Designing an antibody against a bacterial sugar-phosphate isomerase

This site asks a binder to cover exposed leucines and a tryptophan while accommodating the acidic and basic side chains around them. It spans helices and neighboring loops of a bacterial sugar-phosphate isomerase of the RpiB/LacA/LacB family. Every structure and outcome here reflects a computed view of the interface, not a laboratory measurement.

Target sequence: MTIYLGADHDGWLLKEKIKLSLQKQGYKVSDQGNLKHEADDDYPDYAKRVALMMKKNKDSRGILCCDSGQGMLMAANRFQHLRAAFAHSEASIKQARQDEDVNVLCLMTKNLNLKKAESFINTFLSSKFLAIPRYKRRVQKLNKLG

Starting antibody Fv: VH: QVQLQESGPGLVKPSETLSLTCTVSGGSIDRDMYAWGWIRQPPGKGLEWIGSILVGVYISYNPSLKSRVTISVDTSKNQFSLKMNSMTAADTAVYYCARVGYDKNRRASPEHTIYFDYWGQGTLVTVSS VL: QSALTQPPSVSGAPGQRVAISCTGSSANISEDNAVHWYQQLPRTAPKLLIYGSSNRASGVPDRFSGSQSGTSASLVITGLQPEDEADYFCQSYDTKLKSQVFGTGTKVTVL

The predicted pose of the binder on its target:
């Protein structure tokens, strides 16, 4: 399983620390930017880079960082193959994984330290989709919207 | 509250290497969302940035000093250090360590947004001829 | 030539307004390059006053304010008090020098 990371200038610092943490834990990580401290960055571009990589690799997860998390959430959910959730709590992340087969986690840097971010990500990566027939049907309908 | 304290020799002979250490308490140099830097001030003069480290990510140096400066970390002691080779009388200064913050309200490269929000009390380094 | 130029000194009576200019170039003061300000009391370390051109650091009184326009920045002290007598430095990143740079410094004297 490959983890694709994306962030704008507001999420960049958290993304860099998350990358180091995930690599230390032995995950395969691919950073889609912002990589070079780009002065003119727009968060939809990084959401798109992650979306395109995840379209090519079905065994993957995305993690997107920005100030409030709202912009990344909206941008990721424009792509039919992505199901993005806002990282509110471990319980909500677990439920989103179990019920909705969420494959992209959006992090808010505003009030999120590295320890809490790691806890959210570990919950996201360790929780499994329950794959009950009605949940599968709902996910299929969700993916066709738009 | 984060506190920074410089330690090292106050006297260095010309051509020798300065070695300073900054001990950080009340925070973590590798887990907190900050970088860590060195600044110096010759007596009666202005401030000069030496370099900064974002632990595990990158190190930046003042290009005018880069050839003789190394910044390193010891995360087990929560310390970061400065080595400066080939010291001369012009290097006599008060040396400060500082915590580096980023102004995330700017859509710019992180280094364009760097400020220094907590400083150590400084240590005078004299290079005697 | 210094990358960021400040007047060597300014003075004011208690209660008055003083302003300190920080003059740079497009390489170091622009919409992308924020200006930060520090107060240095005698024989002490610098203290952050203003970051990001206009944001007060924690614990800094609201009589201190910062602004940026074009290739210049300004620190304004209103209601000047005796404890404001200090050296003041601006700082930014210079894209040509590829370095953090500090201004030449301004001594504020309270009359």
């Amino acid at each position: 399983m490959t983890i694709y990371l994306g962030a704008d200038h507001d999420g960049w610092l958290l993304k860099e620390k998350i990358k180091l943490s995930l690599q230390k834990q032995g995950y395969k990580v691919s950073d889609q930017g912002n990589l070079k401290h780009e002065a003119d960055d727009d968060y939809p571009d990084y959401a798109k880079r992650v979306a395109l990589m995840m379209k090519k690799n079905k065994d993957s997860r995305g993690i997107l960082c920005c100030d409030s998390g709202q912009g990344m959430l909206m941008a990721a959910n424009r792509f039919q193959h992505l199901r993005a959730a806002f990282a509110h709590s471990e319980a909500s992340i677990k439920q989103a994984r179990q019920d909705e087969d969420v494959n992209v986690l959006c992090l808010m840097t505003k009030n999120l330290n590295l320890k809490k971010a790691e806890s959210f990500i570990n919950t996201f990566l360790s929780s499994k989709f329950l794959a009950i027939p009605r949940y599968k049907r709902r996910v299929q309908k969700l993916n066709k919207l738009g | 509250q984060v506190q920074l304290q410089e330690s090292g020799p106050g006297l260095v002979k010309p051509s020798e290497t300065l070695s300073l250490t900054c001990t950080v308490s009340g925070g973590s140099i590798d887990r907190d969302m900050y970088a860590w830097g060195w600044i110096r001030q010759p007596p009666g003069k202005g401030l000069e940035w030496i370099g900064s480290i974002l632990v595990g990510v990158y190190i930046s140096y003042n290009p005018s000093l880069k050839s003789r400066v190394t910044i390193s970390v010891d995360t087990s002691k929560n310390q970061f250090s400065l080595k400066m080779n080939s010291m001369t009388a012009a290097d006599t200064a008060v040396y400060y360590c500082a915590r580096v913050g980023y102004d995330k309200n700017r859509r710019a490269s992180p280094e364009h947004t760097i400020y220094f929000d907590y400083w150590g009390q400084g240590t005078l380094v004299t290079v005697s001829s | 030539q210094s990358a960021l130029t400040q007047p060597p000194s300014v003075s004011g009576a208690p209660g008055q307004r003083v302003a300190i200019s920080c003059t740079g170039s497009s390489a170091n003061i622009s919409e992308d390059n924020a200006v930060h300000w520090y107060q240095q009391l005698p024989r002490t370390a610098p203290k952050l006053l203003i970051y990001g051109s206009s944001n007060r650091a924690s614990g800094v009184p609201d009589r201190f304010s910062g602004s940026q326009s074009g290739t210049s920045a300004s620190l304004v002290i209103t209601g000047l008090q005796p404890e404001d007598e200090a050296d003041y430095f601006c700082q930014s990143y210079d894209t040509k020098l590829k370095s953090q740079v500090f201004g030449t410094g301004t001594k504020v004297t309270v009359l």

Numbering runs sequentially along each chain, and all substitutions are in VH, leaving VL unchanged. At the start, CDR-H1 and CDR-H2 lie against the target's helices, while CDR-H3 also reaches its loop residues H37, D41 and D42. Each candidate is built from, and compared with, the current lead.

The VH M33L substitution in CDR-H1 is predicted to boost affinity. Methionine and leucine both rest against target L13, L14 and K17, so the contacts alone do not explain the gain. The less flexible leucine may fill this largely nonpolar patch at a lower entropic cost. This candidate becomes the current lead.

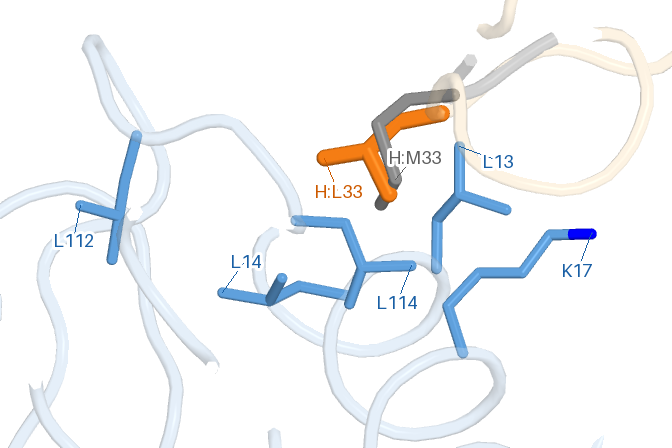
VH M33L, with the old side chain in gray, the new one in orange and target residues, including L13, L14 and K17, in blue. Dashes in these pictures mark polar contacts in a single prediction; the discussion ignores those that don't recur across predictions.

For VH L33V + Y58M, the computed verdict on binding is strongly unfavorable. In the current lead, VH L33 covers target L13, L14 and K17, and VH Y58 in CDR-H2 leans on target W12. The candidate cannot be placed reliably on the target. A shorter side chain at 33 or the missing ring at 58 could be responsible, and neither is kept.

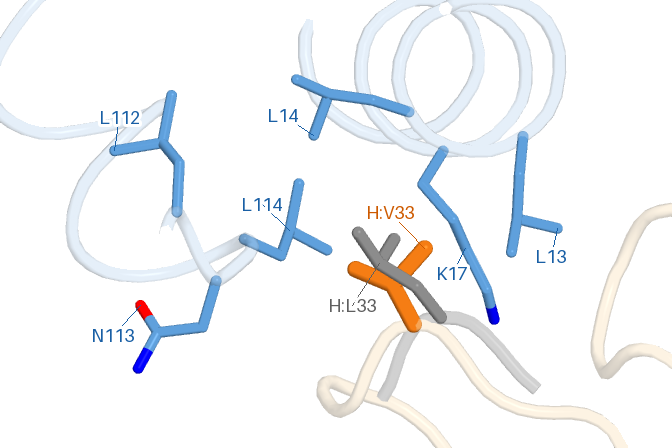
VH L33V beside target L13, L14 and K17.

With VH G56V applied, predicted binding is sharply reduced. This CDR-H2 glycine only grazes target L20, yet with valine no dependable binding arrangement emerges. Glycine permits backbone angles that valine resists, so the loop may need it for its shape, or may simply lack room.

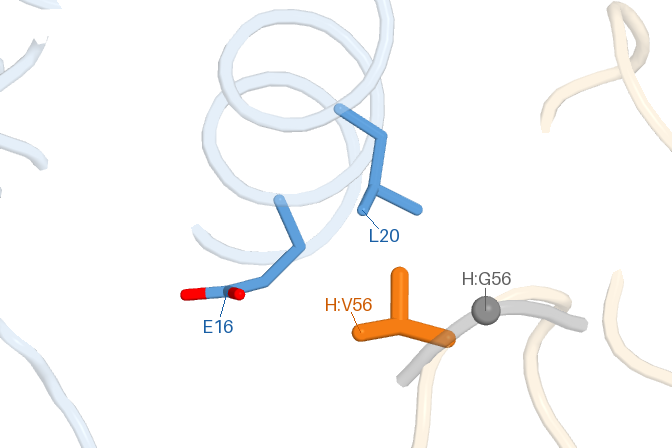
VH G56V near target E16 and L20.

The modelled effect of VH V57N on binding is very unfavorable. The CDR-H2 valine lies against target E16, whereas the candidate's placement is uncertain. Even glutamate has a nonpolar stem, which may suit valine better than a polar amide.

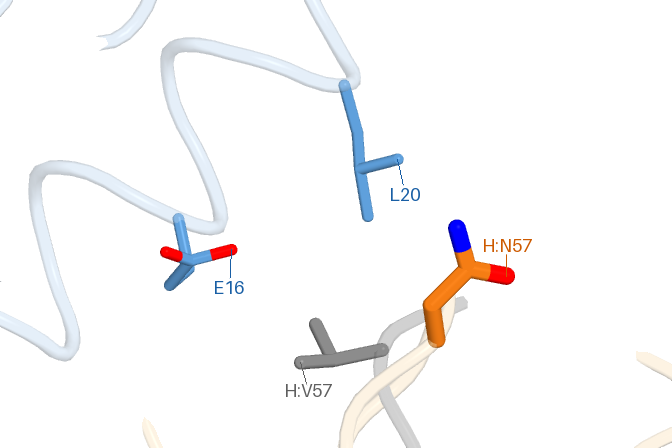
VH V57N alongside target E16 and L20.

Against this target, VH R107G is expected to make a far worse binder. The CDR-H3 arginine touches target H9, hydrogen-bonds to the backbone of target D41 and forms a salt bridge with target D42. Glycine yields no trustworthy model of the complex, plausibly because it removes this anchor and loosens the loop.

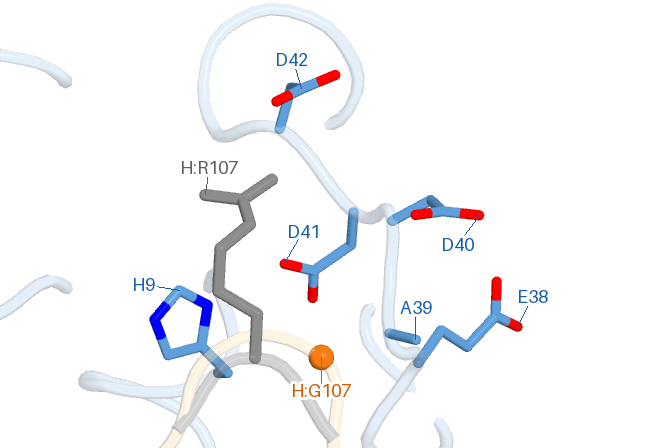
VH R107G with target H9, D41 and D42.

The VH R31T substitution in CDR-H1 severely compromises predicted affinity. Arginine lies along target L114 and pairs with target E118. Threonine contacts target L114 and K115 and makes a backbone-to-backbone hydrogen bond with L114, but gives up the salt bridge. Elsewhere, VH L33 loses target K17, and VH R107 loses its hydrogen bond to target D41. The new contacts apparently cannot repay these losses.

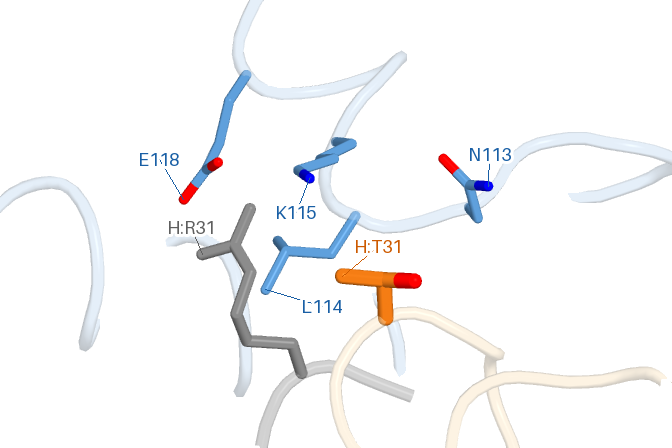
VH R31T near target L114, K115 and E118.

For VH R31K, the call on predicted binding is strongly unfavorable. Lysine keeps both the contact with target L114 and the salt bridge to target E118, and adds a backbone hydrogen bond to L114. These contacts do not account for the drop. Positive charge alone seems insufficient, and arginine's reach or flat guanidinium group may matter.

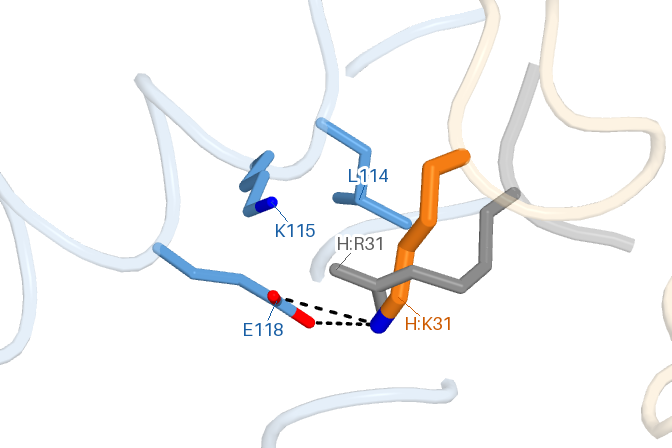
VH R31K beside target L114, K115 and E118.

With VH L33W in place, binding is expected to fall steeply. Leucine fits against target L13, L14 and K17, but tryptophan leaves the antibody without a credible docking position. Its double ring is probably too bulky for a space that accepts methionine and favors leucine.

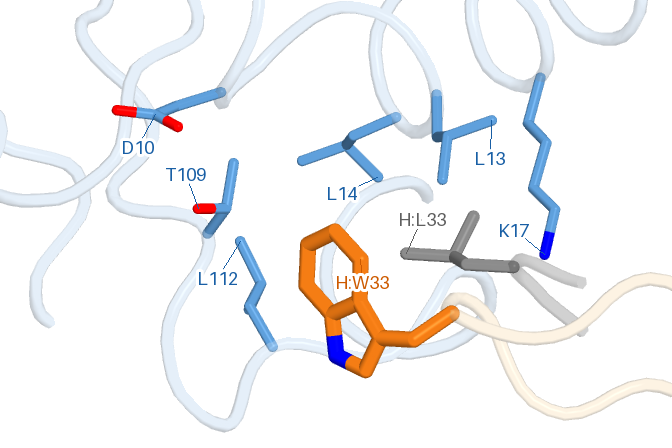
VH L33W among target L13, L14 and K17.

The computed effect of VH K104L on binding is favorable. The CDR-H3 lysine only brushes target D10 and T109, while leucine settles against D10, and VH L54 gains contact with target K17. A nearby aspartate does not guarantee a salt bridge, and replacing an unpaired charge may lower the cost of shedding water. The current lead now carries M33L + K104L.

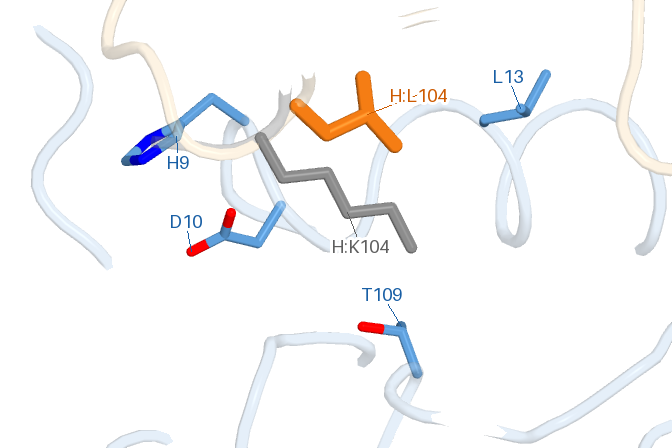
VH K104L with target H9, D10, L13 and T109.

VH Y102F + S109P, both in CDR-H3, makes for a better predicted binder. Tyrosine touches target W12 and L13, and phenylalanine retains only L13. Proline replaces serine's hydrogen bond to target H37 with packing against that residue. Meanwhile, VH V57 gains target W12, VH R106 gains target H9 and D41, and VH R107 loses its H9 contact and its salt bridge to target D42. A stiffer, less polar loop may seat itself differently, though neither substitution can be credited alone. Both join the current lead.

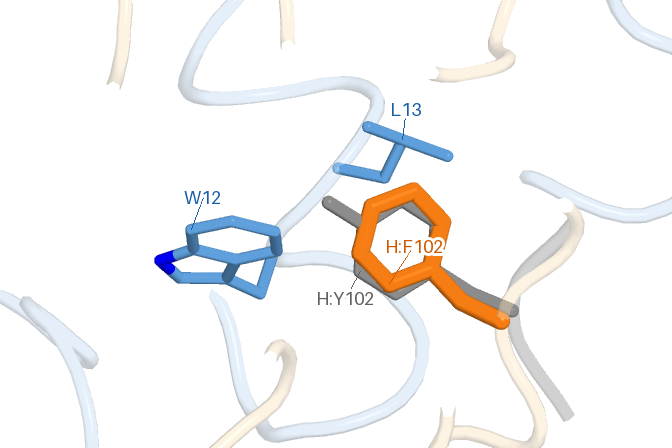
VH Y102F next to target W12 and L13.

The VH R31A substitution is predicted to weaken affinity greatly. Alanine makes a backbone hydrogen bond with target L114 and touches target K115, but forfeits arginine's packing on L114 and its pairing with target E118. VH D30 gains a salt bridge to target K17, while VH L33 and L54 both lose contact with that lysine. As with threonine, the change appears to disturb neighboring packing.

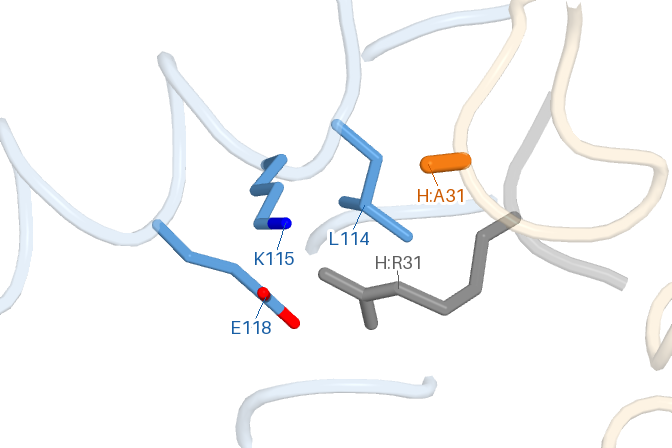
VH R31A alongside target L114, K115 and E118.

For VH V55S in CDR-H2, the modelled verdict on binding is unfavorable. The backbone hydrogen bond to target K17 survives, but VH R106 loses target H9 and D41. The local contact offers no explanation, although valine's branched side chain may help hold the loop in position.

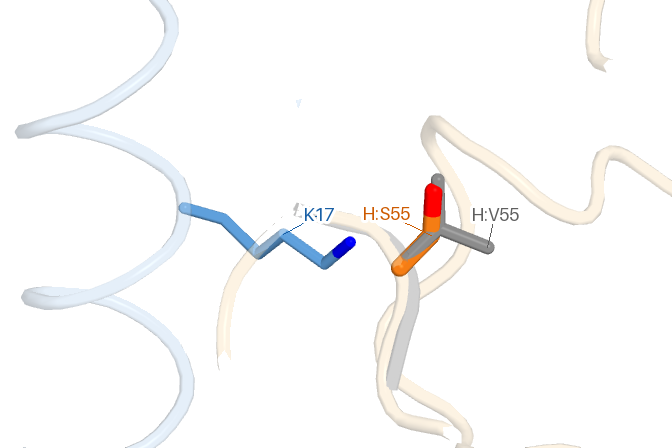
VH V55S beside target K17.

With VH V55L + L104Q applied, computed binding is much reduced. VH position 55 again keeps its backbone hydrogen bond to target K17. VH L104 lightly touches target H9, D10, W12 and L13 in the current lead, whereas glutamine skims only D10. Target K17 loses its hydrogen bond with VH D30 and its contact with VH L54, and VH R106 loses target D41. Extra bulk at 55, polarity at 104 or both could be the cause.

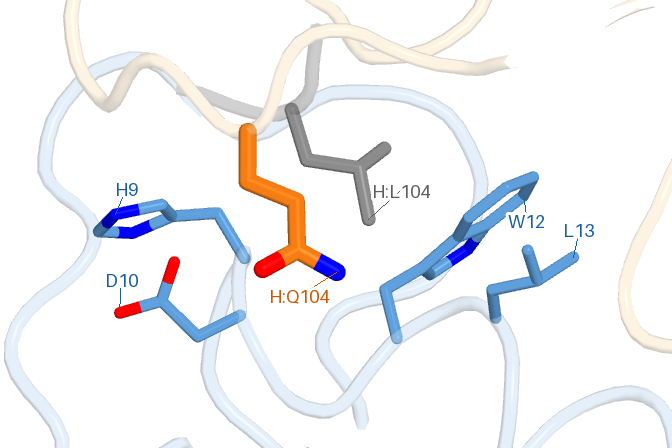
VH L104Q near target H9, D10, W12 and L13.

VH L54R + P109G makes for a far poorer binder in the prediction. VH L54 in CDR-H2 covers target W12, L13 and K17, and VH P109 rests on target H37, but the candidate has no reliable bound arrangement. Arginine would bring positive charge into a nonpolar patch beside a lysine, and glycine could slacken CDR-H3. Their effects cannot be separated, and the current lead stands.

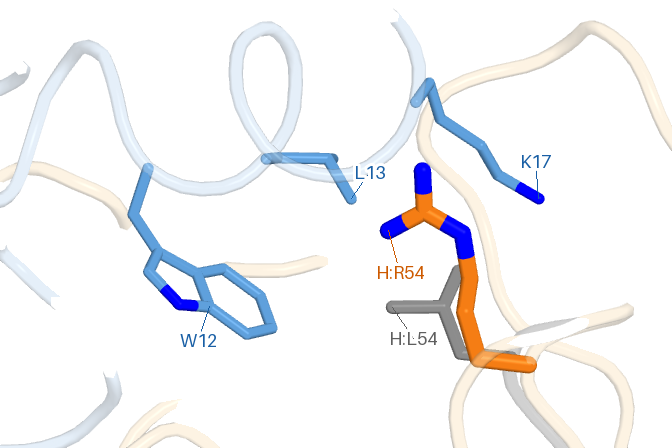
VH L54R, laid onto the earlier design's pose, with target W12, L13 and K17.

The best design overall carries VH M33L + Y102F + K104L + S109P. It is predicted to bind far better than the starting antibody, and its interface is modelled with confidence.

Final sequence: VH: QVQLQESGPGLVKPSETLSLTCTVSGGSIDRDLYAWGWIRQPPGKGLEWIGSILVGVYISYNPSLKSRVTISVDTSKNQFSLKMNSMTAADTAVYYCARVGFDLNRRAPPEHTIYFDYWGQGTLVTVSS VL: QSALTQPPSVSGAPGQRVAISCTGSSANISEDNAVHWYQQLPRTAPKLLIYGSSNRASGVPDRFSGSQSGTSASLVITGLQPEDEADYFCQSYDTKLKSQVFGTGTKVTVL

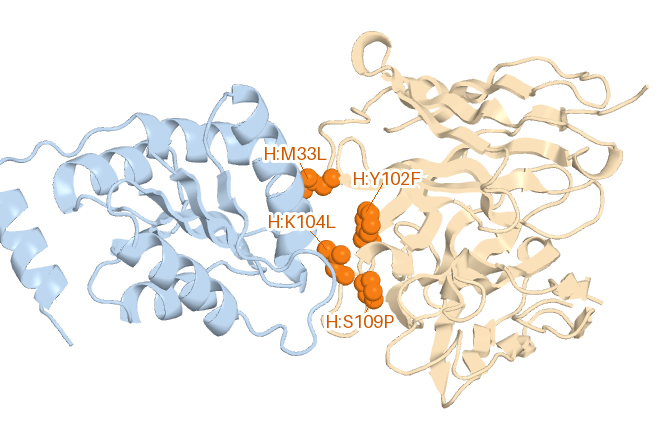
The whole final complex, with the target in pale blue, the binder in pale orange and side chains that differ from the start as orange spheres.

The predictions favor a well-fitted nonpolar cover over target W12, L13, L14 and the stem of K17. Leucines at VH 33 and 54 supply it, together with valine at 57, aromatic rings at 58 and 102, and proline at 110. Leucine is preferred to lysine at VH 104, and proline at 109 is favored in combination with phenylalanine at 102.

Around this core, they favor specific polar partners. VH 31 calls for arginine against target L114 and E118, and the backbones of VH D30 and V55 hydrogen-bond to target K17. A CDR-H3 arginine meets target H9, D41 and D42, a role that passes from VH R107 to R106, while VH E111 pairs with target K36.

The predictions argue against a bulky ring at VH 33, against replacing VH R31 even with lysine, and against disturbing VH V55, G56 and V57, where side chains with little direct contact can still matter.